# Minibinder mutations against a nicotinate-nucleotide adenylyltransferase

The target is a probable nicotinate-nucleotide adenylyltransferase from Spirochaetota.

Target sequence: MRIGIYCGSFDPPHLGHLILPCYAIEKFNLDKIIYVPSAKSVNKSYHFANSQDRYNMLSLLIKNNPLLCIEKYEIEKDSKTYTFETLSYLKDKYKIEKNNSFLCIGSDWIDDLENWKNFEIIRSLVNFIIFKRSPYINDIEKKMEKINIRKDEYLILDKQIDISSTEIRKLIEKQETYSYLLSESVYKYIIEKGLYQ

Starting binder sequence: GKIRTDDLEVDSGDRAQELDEESLVKAVKRIALARLAAYLKQNKLKLVSLELRGEVRYSDDEGSPDFFVTWKIRFEYRE

This is the structural model for those sequences.
């Protein structure tokens, strides 16, 4: 069973959060993508959504996709959770092993990947799927080599979508059009709850 | 060429909490500056001036600190 793991804040979840994992399923023959929304929202008064709303929006985004699921471990723990802790938990629940599991990471974070807490534990539990993020779309293989990750430890998705939750939150704040960056159901949820105002 | 003003913002959003505070602040700044540089190059624009503002927000929960980092760049440019 080949599993992709996609950790993030999803604040809000956008079409890139759906399209890229679905494309990865097709290209890399994955059987499942597990989304792991983070527990913490740092400041509600500063146009951020709490964990329950982010979970609800993510559920709406992936609705009717049998290969996509949400893991509530971090939300239910409700404290800062390092990725090595999450992967250790998922190992027992989903039978994660390095040769069948892939952590999804944006190419903009490769330079810092080796400095993640307990990175060698992370590396022992998963391989990687790299999503291309501008401007870090060239020399990905050289960057991975520089941090001593072998070519057989990662896959690079050739699809690139540069939607960002930060840009969406700014559009909402400025009362500019953003609905085309979101699924209809997530958009309606944002409007009904008055999020990011 | 005419001088125009715009802004750019990058935050720690997706799973950047794997780093200590100092490392995260540096990483988000690096990404923000790289995106600005790429934008100017891709559109053949010349940077005239920039202002950088870094912001760190903290969770008020127990002894395991969570933080969220934003870098805002306001910049002027010309063709």
């Amino acid at each position: 069973m080949r599993i992709g793991i996609y950790c993030g804040s999803f604040d809000p979840p956008h079409l890139g959060h759906l399209i890229l994992p679905c494309y990865a399923i097709e290209k890399f023959n994955l059987d499942k993508i597990i989304y792991v929304p983070s527990a913490k929202s740092v400041n509600k008064s500063y146009h951020f959504a709490n964990s329950q709303d982010r979970y609800n929006m993510l559920s709406l985004l992936i609705k009717n996709n049998p290969l996509l699921c949400i893991e509530k471990y971090e939300i239910e723990k409700d404290s800062k959770t390092y990725t090595f802790e999450t992967l250790s938990y998922l190992k027992d629940k989903y039978k994660i092993e390095k040769n069948n599991s892939f952590l999804c990471i944006g190419s903009d974070w490769i330079d810092d990947l080796e400095n993640w807490k307990n990175f060698e534990i992370i590396r022992s539990l998963v391989n990687f799927i790299i999503f291309k993020r501008s401007p870090y779309i060239n020399d990905i293989e050289k960057k991975m080599e520089k941090i001593n990750i072998r070519k057989d430890e990662y896959l690079i998705l050739d699809k690139q979508i540069d939607i960002s939750s930060t840009e969406i939150r700014k559009l909402i704040e400025k009362q500019e059009t953003y609905s085309y960056l979101l699924s209809e159901s997530v958009y309606k949820y944002i409007i009904e709850k008055g999020l990011y105002q | 060429g005419k001088i125009r003003t715009d802004d750019l913002e990058v935050d720690s959003g997706d799973r950047a909490q794997e780093l200590d505070e100092e490392s995260l602040v540096k990483a988000v700044k690096r990404i923000a500056l790289a995106r600005l540089a790429a934008y100017l190059k891709q559109n053949k624009l010349k940077l005239v001036s920039l202002e950088l503002r870094g912001e760190v927000r903290y969770s008020d929960d127990e002894g395991s600190p969570d933080f969220f980092v934003t870098w805002k760049i306001r910049f002027e440019y010309r063709e």

The structures and the binding outcomes described here are all computed estimates of interface quality, with no experiment behind them.

## E18→W + S64→D

The first design changed two binder loop residues, E18 and S64, and is predicted to bind about as well as the starting sequence, which therefore stayed the parent. Binder E18 had hydrogen-bonded to target T83, through both its backbone and the rest of the residue, and lain against target W116. W18 kept a hydrogen bond to T83, lost the one to the T83 backbone, and rested on T83 and W116. At the other site, S64 had only been close to target K80, whereas D64 formed a salt bridge with it. A plausible reading is that the new charge pairing and aromatic contact roughly offset the lost hydrogen bond.

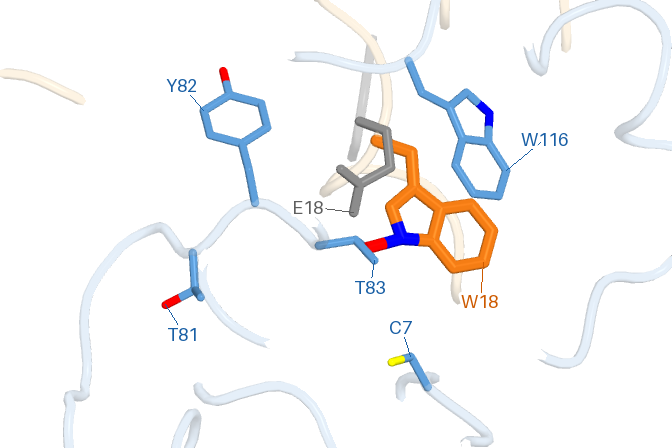
Close-up of E18→W with target residues C7, T81, Y82, T83 and W116; the old side chain is gray, the new one orange and the target's residues blue. Dashes in these pictures mark polar contacts in a single prediction; the description keeps to bonds found in a majority of the models.

## A16→G + S64→E

This design paired a loop mutation at A16 with a different acid at S64, and it is predicted to bind better than the parent sequence. Both mutations were carried forward. Residue 16 had no steady contact with the target as alanine or as glycine. S64 had made little contact with K80, while E64 hydrogen-bonded to target Y82 and lay against its ring. Glutamate is longer than serine and can hydrogen-bond to a tyrosine, which may have helped, but the two mutations were not tested apart and the gain cannot be assigned to either.

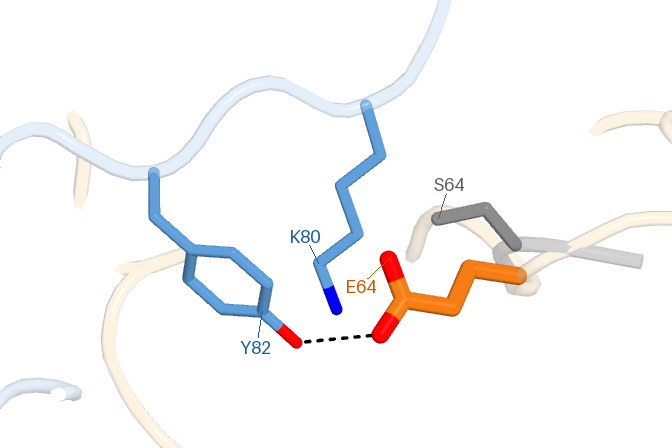
Close-up of S64→E with target residues K80 and Y82.

## S59→D

With S59, another binder loop residue, mutated to aspartate, the design is expected to bind about equally well, and the parent sequence was kept. S59 had sat at the margin of target K40 and V42. D59 settled against V42 but formed no salt bridge with K40. An acid resting on a hydrophobic valine probably offers little, which would fit the flat result.

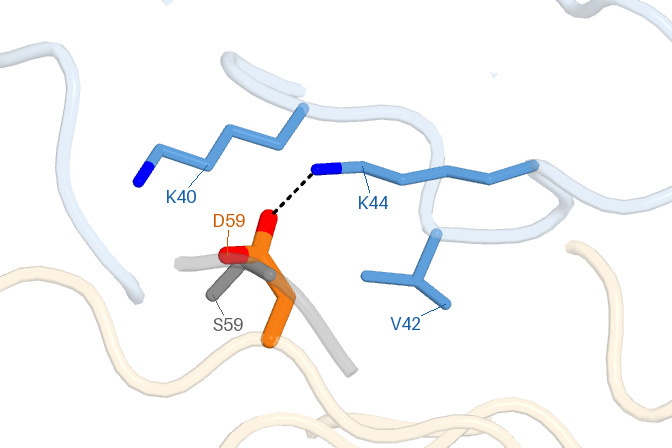
Close-up of S59→D with target residues K40, V42 and K44.

## E18→D

Here E18 was mutated again, this time to the shorter acid, and the design is more likely to bind than its parent, by the model. D18 joined the parent sequence. It kept every contact E18 had made: hydrogen bonds to T83 and to its backbone, a backbone pairing with target K117, and contact with T83 and W116. Nearby, binder Q17 gained a hydrogen bond to the T81 backbone, while binder D61 lost its salt bridge with K40. Aspartate keeps the charge with one fewer carbon, so it may simply fit this tight spot more comfortably, though the contacts at residue 18 itself do not show why it did better.

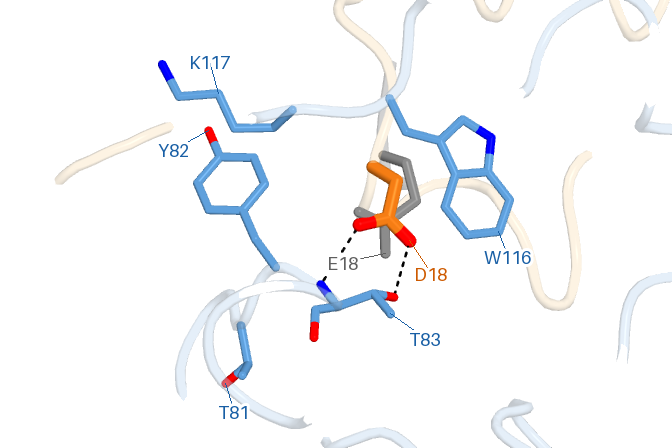
Close-up of E18→D with target residues T81, Y82, T83, W116 and K117.

## D14→Q + D60→E + F67→P

Three mutations came together, two in loops (D14 and D60) and one in a strand (F67), and the design is predicted to bind better again. All three were carried forward. D14 had held one hydrogen bond to target S9. Q14 hydrogen-bonded through its side chain to the backbone of C7, through its own backbone to S9, and lay against G8. E60 merely came near N43 and K44, and P67 lost the slight contact F67 had with V42. Binder G16 also gained a backbone hydrogen bond to K80. The neutral amide of glutamine can both donate and accept hydrogen bonds, which may suit this polar stretch, but no variant separated the three mutations.

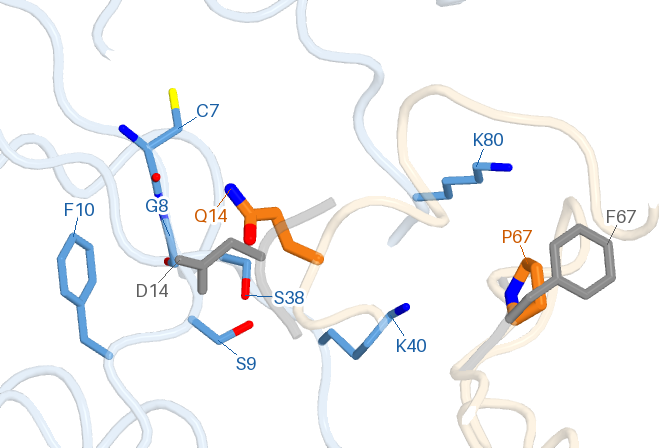
Close-up of D14→Q and F67→P with target residues C7, G8, S9, F10, S38, K40 and K80.

## E9→D

Shortening E9, on the first binder strand, gave a design modelled as binding no better and no worse, so the parent sequence stood. E9 had formed a salt bridge with target K170 and rested against T166 and K170. D9 kept the salt bridge and gave up the contact with T166. The charge pairing survived the loss of one carbon, which probably explains why so little changed.

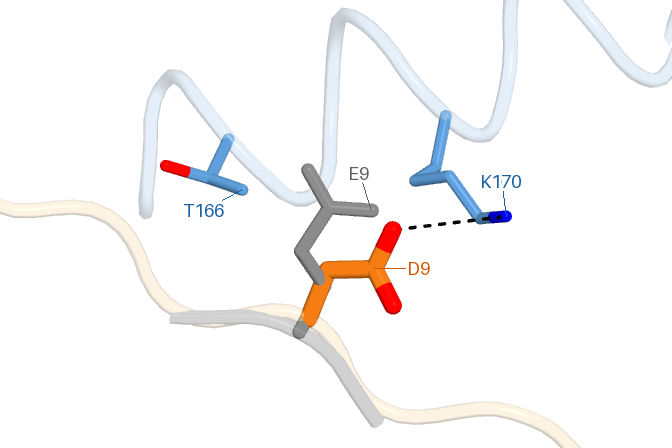
Close-up of E9→D with target residues T166 and K170.

## R57→W

Replacing R57, on the second strand, with tryptophan left predicted binding essentially unchanged, and the mutation was not kept. R57 had lain along target V42; W57 moved over to Y46 instead. One modest contact was traded for another, and that is likely why the large aromatic brought no visible benefit.

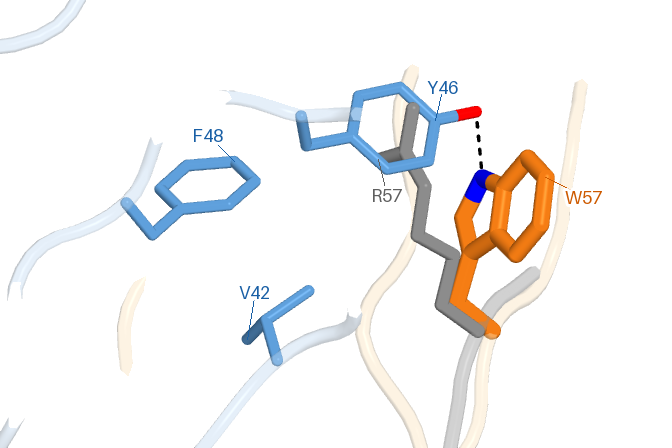
Close-up of R57→W with target residues V42, Y46 and F48.

## Q14→H + D66→S

This design altered two loop residues, Q14 and D66, and is expected to bind on a par with the parent sequence, which was retained. H14 kept the side-chain hydrogen bond to the C7 backbone and the contact with G8, but the backbone hydrogen bond to S9 disappeared. S66 drew back from K80, where D66 had rested, and the neighbouring P65 lost its backbone hydrogen bond to K80. E64 moved onto K80 in turn. Histidine, like glutamine, is polar and can hydrogen-bond, so it may be a fair substitute at this site.

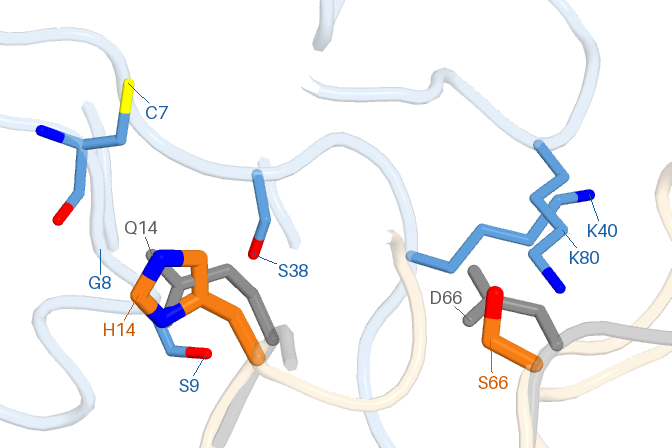
Close-up of Q14→H and D66→S with target residues C7, G8, S9, S38, K40 and K80.

## D61→S + E64→D

Two more loop mutations, at D61 and E64, produced a design that the model places level with its parent, and neither was adopted. D61 had no steady target contact by this stage, while S61 hydrogen-bonded to K40. D64 lost the hydrogen bond to Y82 that E64 had made and lay against K80 instead. The shorter acid probably reaches Y82 less well, and the new contact at K40 may have made up for it.

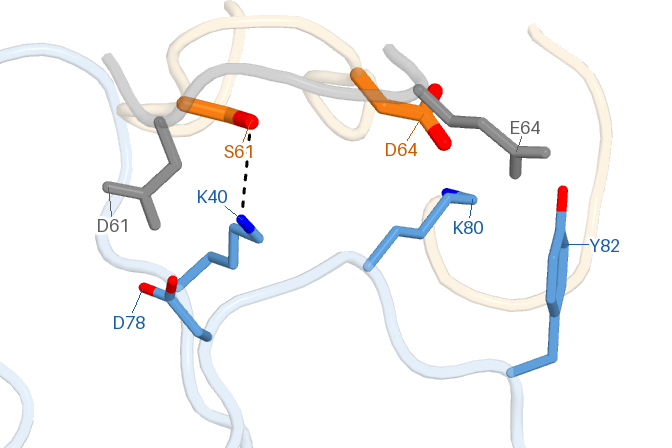
Close-up of D61→S and E64→D with target residues K40, D78, K80 and Y82.

## E9→Q

Removing the charge from E9 while keeping its length also yielded a design predicted to bind about as well, and the parent sequence did not change. Q9 still rested on T166 and K170, but the salt bridge with K170 was gone. Together with the aspartate variant, this suggests that neither the exact length nor the charge at this position matters much to the prediction.

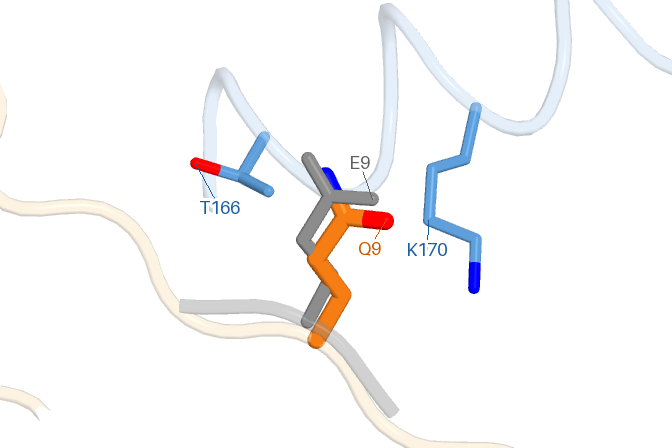
Close-up of E9→Q with target residues T166 and K170.

## G16→E + I31→M

This design put a glutamate at loop residue G16 and a methionine at I31 in the first helix, and it is predicted to bind much worse. Both mutations were dropped. G16 had offered a backbone hydrogen bond to K80; E16 lost it and came only near W109. M31 kept I31's contacts with D108 and W109 and added Y136. Elsewhere, Q17 lost its hydrogen bond to E74 and A27 its contact with W109. A bulky, charged side chain in place of glycine may have disturbed the loop, although the mutations were never tested separately.

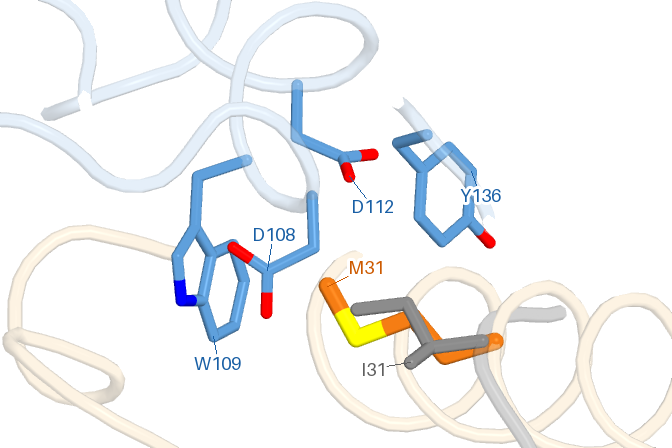
Close-up of I31→M with target residues D108, W109, D112 and Y136.

## D11→I

A single mutation on the first strand, from D11 to isoleucine, made the design far less likely to bind, by the model, and the parent sequence was kept. D11 had hydrogen-bonded to target T166 and formed a salt bridge with R169. I11 made neither interaction and lay against F48. The likely reason is that a hydrophobic side chain cannot replace an acid facing an arginine and a threonine.

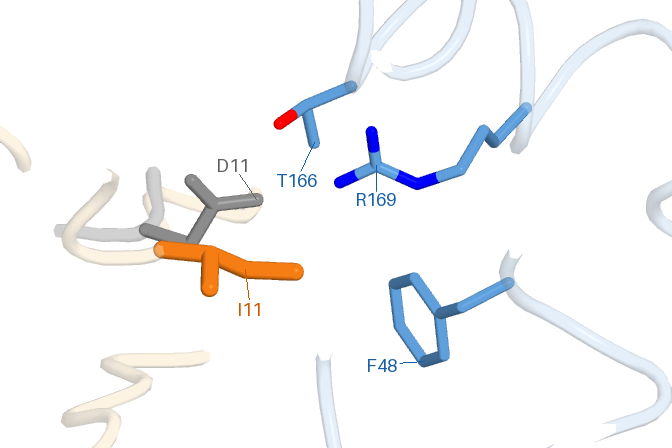
Close-up of D11→I with target residues F48, T166 and R169.

## P65→V

Loop residue P65 was mutated to valine, with predicted binding much the same and the parent sequence unchanged. The backbone hydrogen bond from P65 to K80 was lost, and V65 came only near K40. Neighbouring D66, however, formed a salt bridge with K80, which may have compensated.

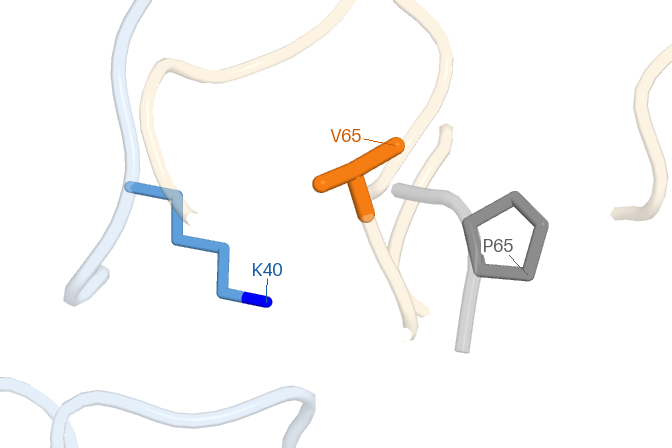
Close-up of P65→V with target residue K40.

## G13→A + Q17→I + L19→I

Three mutations in one loop, at G13, Q17 and L19, left the design with much worse predicted binding, and none was kept. A13 gained a backbone hydrogen bond to S9. Q17 had hydrogen-bonded to E74 and to the T81 backbone; I17 lost both and rested on K80. I19 held on to N115 and W116 but let go of W109 and D112. Isoleucine cannot form the side-chain hydrogen bonds of glutamine, a probable part of the loss, but the three effects cannot be separated.

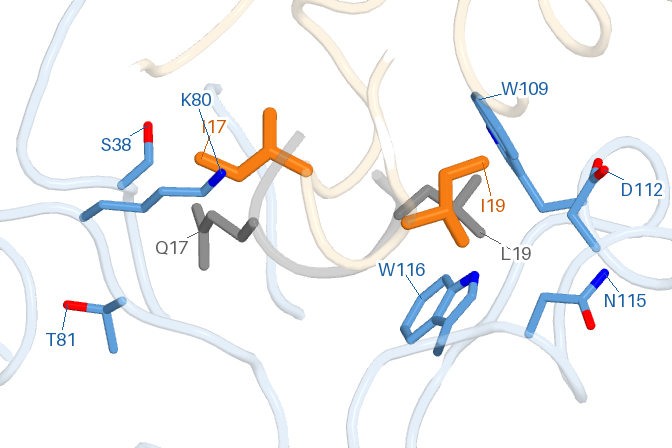
Close-up of Q17→I and L19→I with target residues S38, K80, T81, W109, D112, N115 and W116.

## D11→I + R15→M

Isoleucine at D11 returned, now with methionine at loop residue R15, and this design is predicted to bind worse than the parent sequence, which stayed in place. I11 again gave up T166 and R169 for F48. M15 kept R15's contacts with W109 and W116 and added I105. Since D11→I was also unfavorable alone, the lost polar contacts at residue 11 probably account for much of the drop.

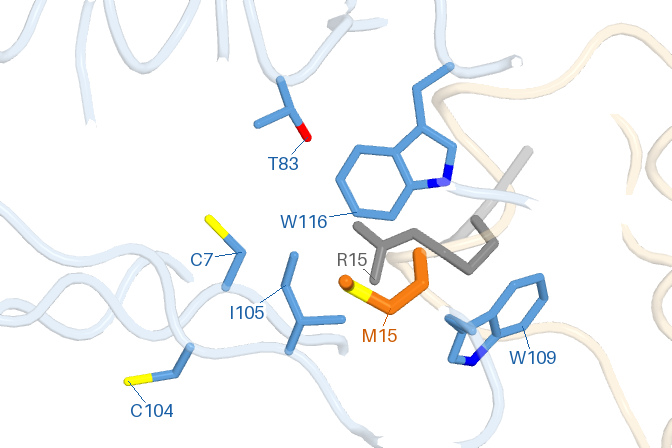
Close-up of R15→M with target residues C7, T83, C104, I105, W109 and W116.

## S59→Q

The last mutation returned to S59, now as glutamine, and the design is modelled as binding about equally well, so it was not carried forward. S59 had only approached S41 and N43. Q59 lay across K40, S41 and V42 and hydrogen-bonded to the S41 backbone. The contacts do not explain why these additions brought no predicted gain.

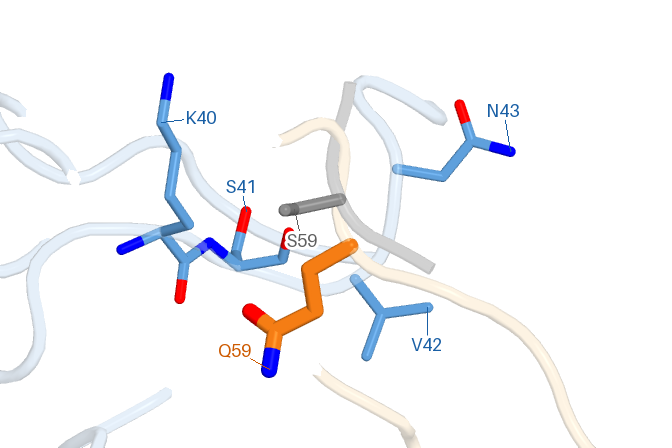
Close-up of S59→Q with target residues K40, S41, V42 and N43.

## The final sequence

The best design carries D14→Q, A16→G, E18→D, D60→E, S64→E and F67→P, and is predicted to bind much better than the starting sequence.

Final binder sequence: GKIRTDDLEVDSGQRGQDLDEESLVKAVKRIALARLAAYLKQNKLKLVSLELRGEVRYSEDEGEPDPFVTWKIRFEYRE

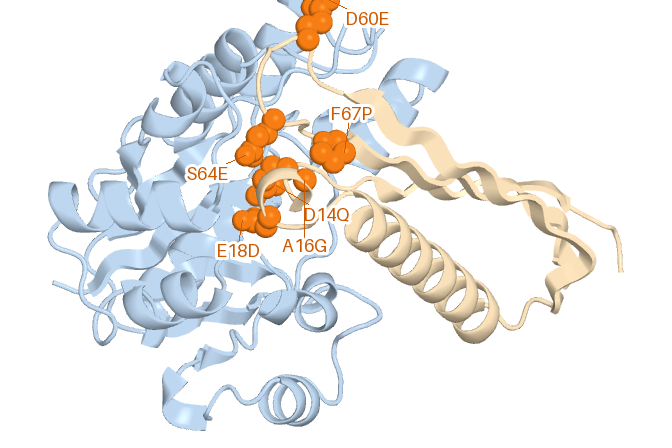
The whole final complex, with the target pale blue, the binder pale orange and the side chains that differ from the start shown as orange spheres.

## What this target wants from a binder

The predictions favor an acid at binder residue 11, facing target T166 and R169. Isoleucine there was unfavorable both alone and in company, so a hydrophobic residue is best avoided.

They also favor a polar loop from residue 14 to 18. Glutamine at 14 reaches C7, G8 and S9, and histidine seems tolerated. Aspartate at 18 suits T83 and W116 better than glutamate. Glycine at 16 appears in the best design, and glutamate there is a risk, though it was tested only alongside I31→M. Keeping Q17 and L19 looks prudent, with the same doubt, because their replacements came together.

Glutamate at 64 can reach Y82, and it arrived with a predicted gain shared with A16→G. Residues 9, 57, 59 and 65 accepted quite different side chains with little predicted effect, so new contacts there should not be expected to improve binding by themselves.

On the first helix, L24, A27 and I31 lie against W109, A34 and A38 against P135, and R30 and R35 pair with the acids D108, D111 and D112. Small or hydrophobic side chains toward the aromatic and proline surface, and basic ones toward the acids, fit that chemistry, but apart from I31 these positions were never varied, so their importance remains an inference.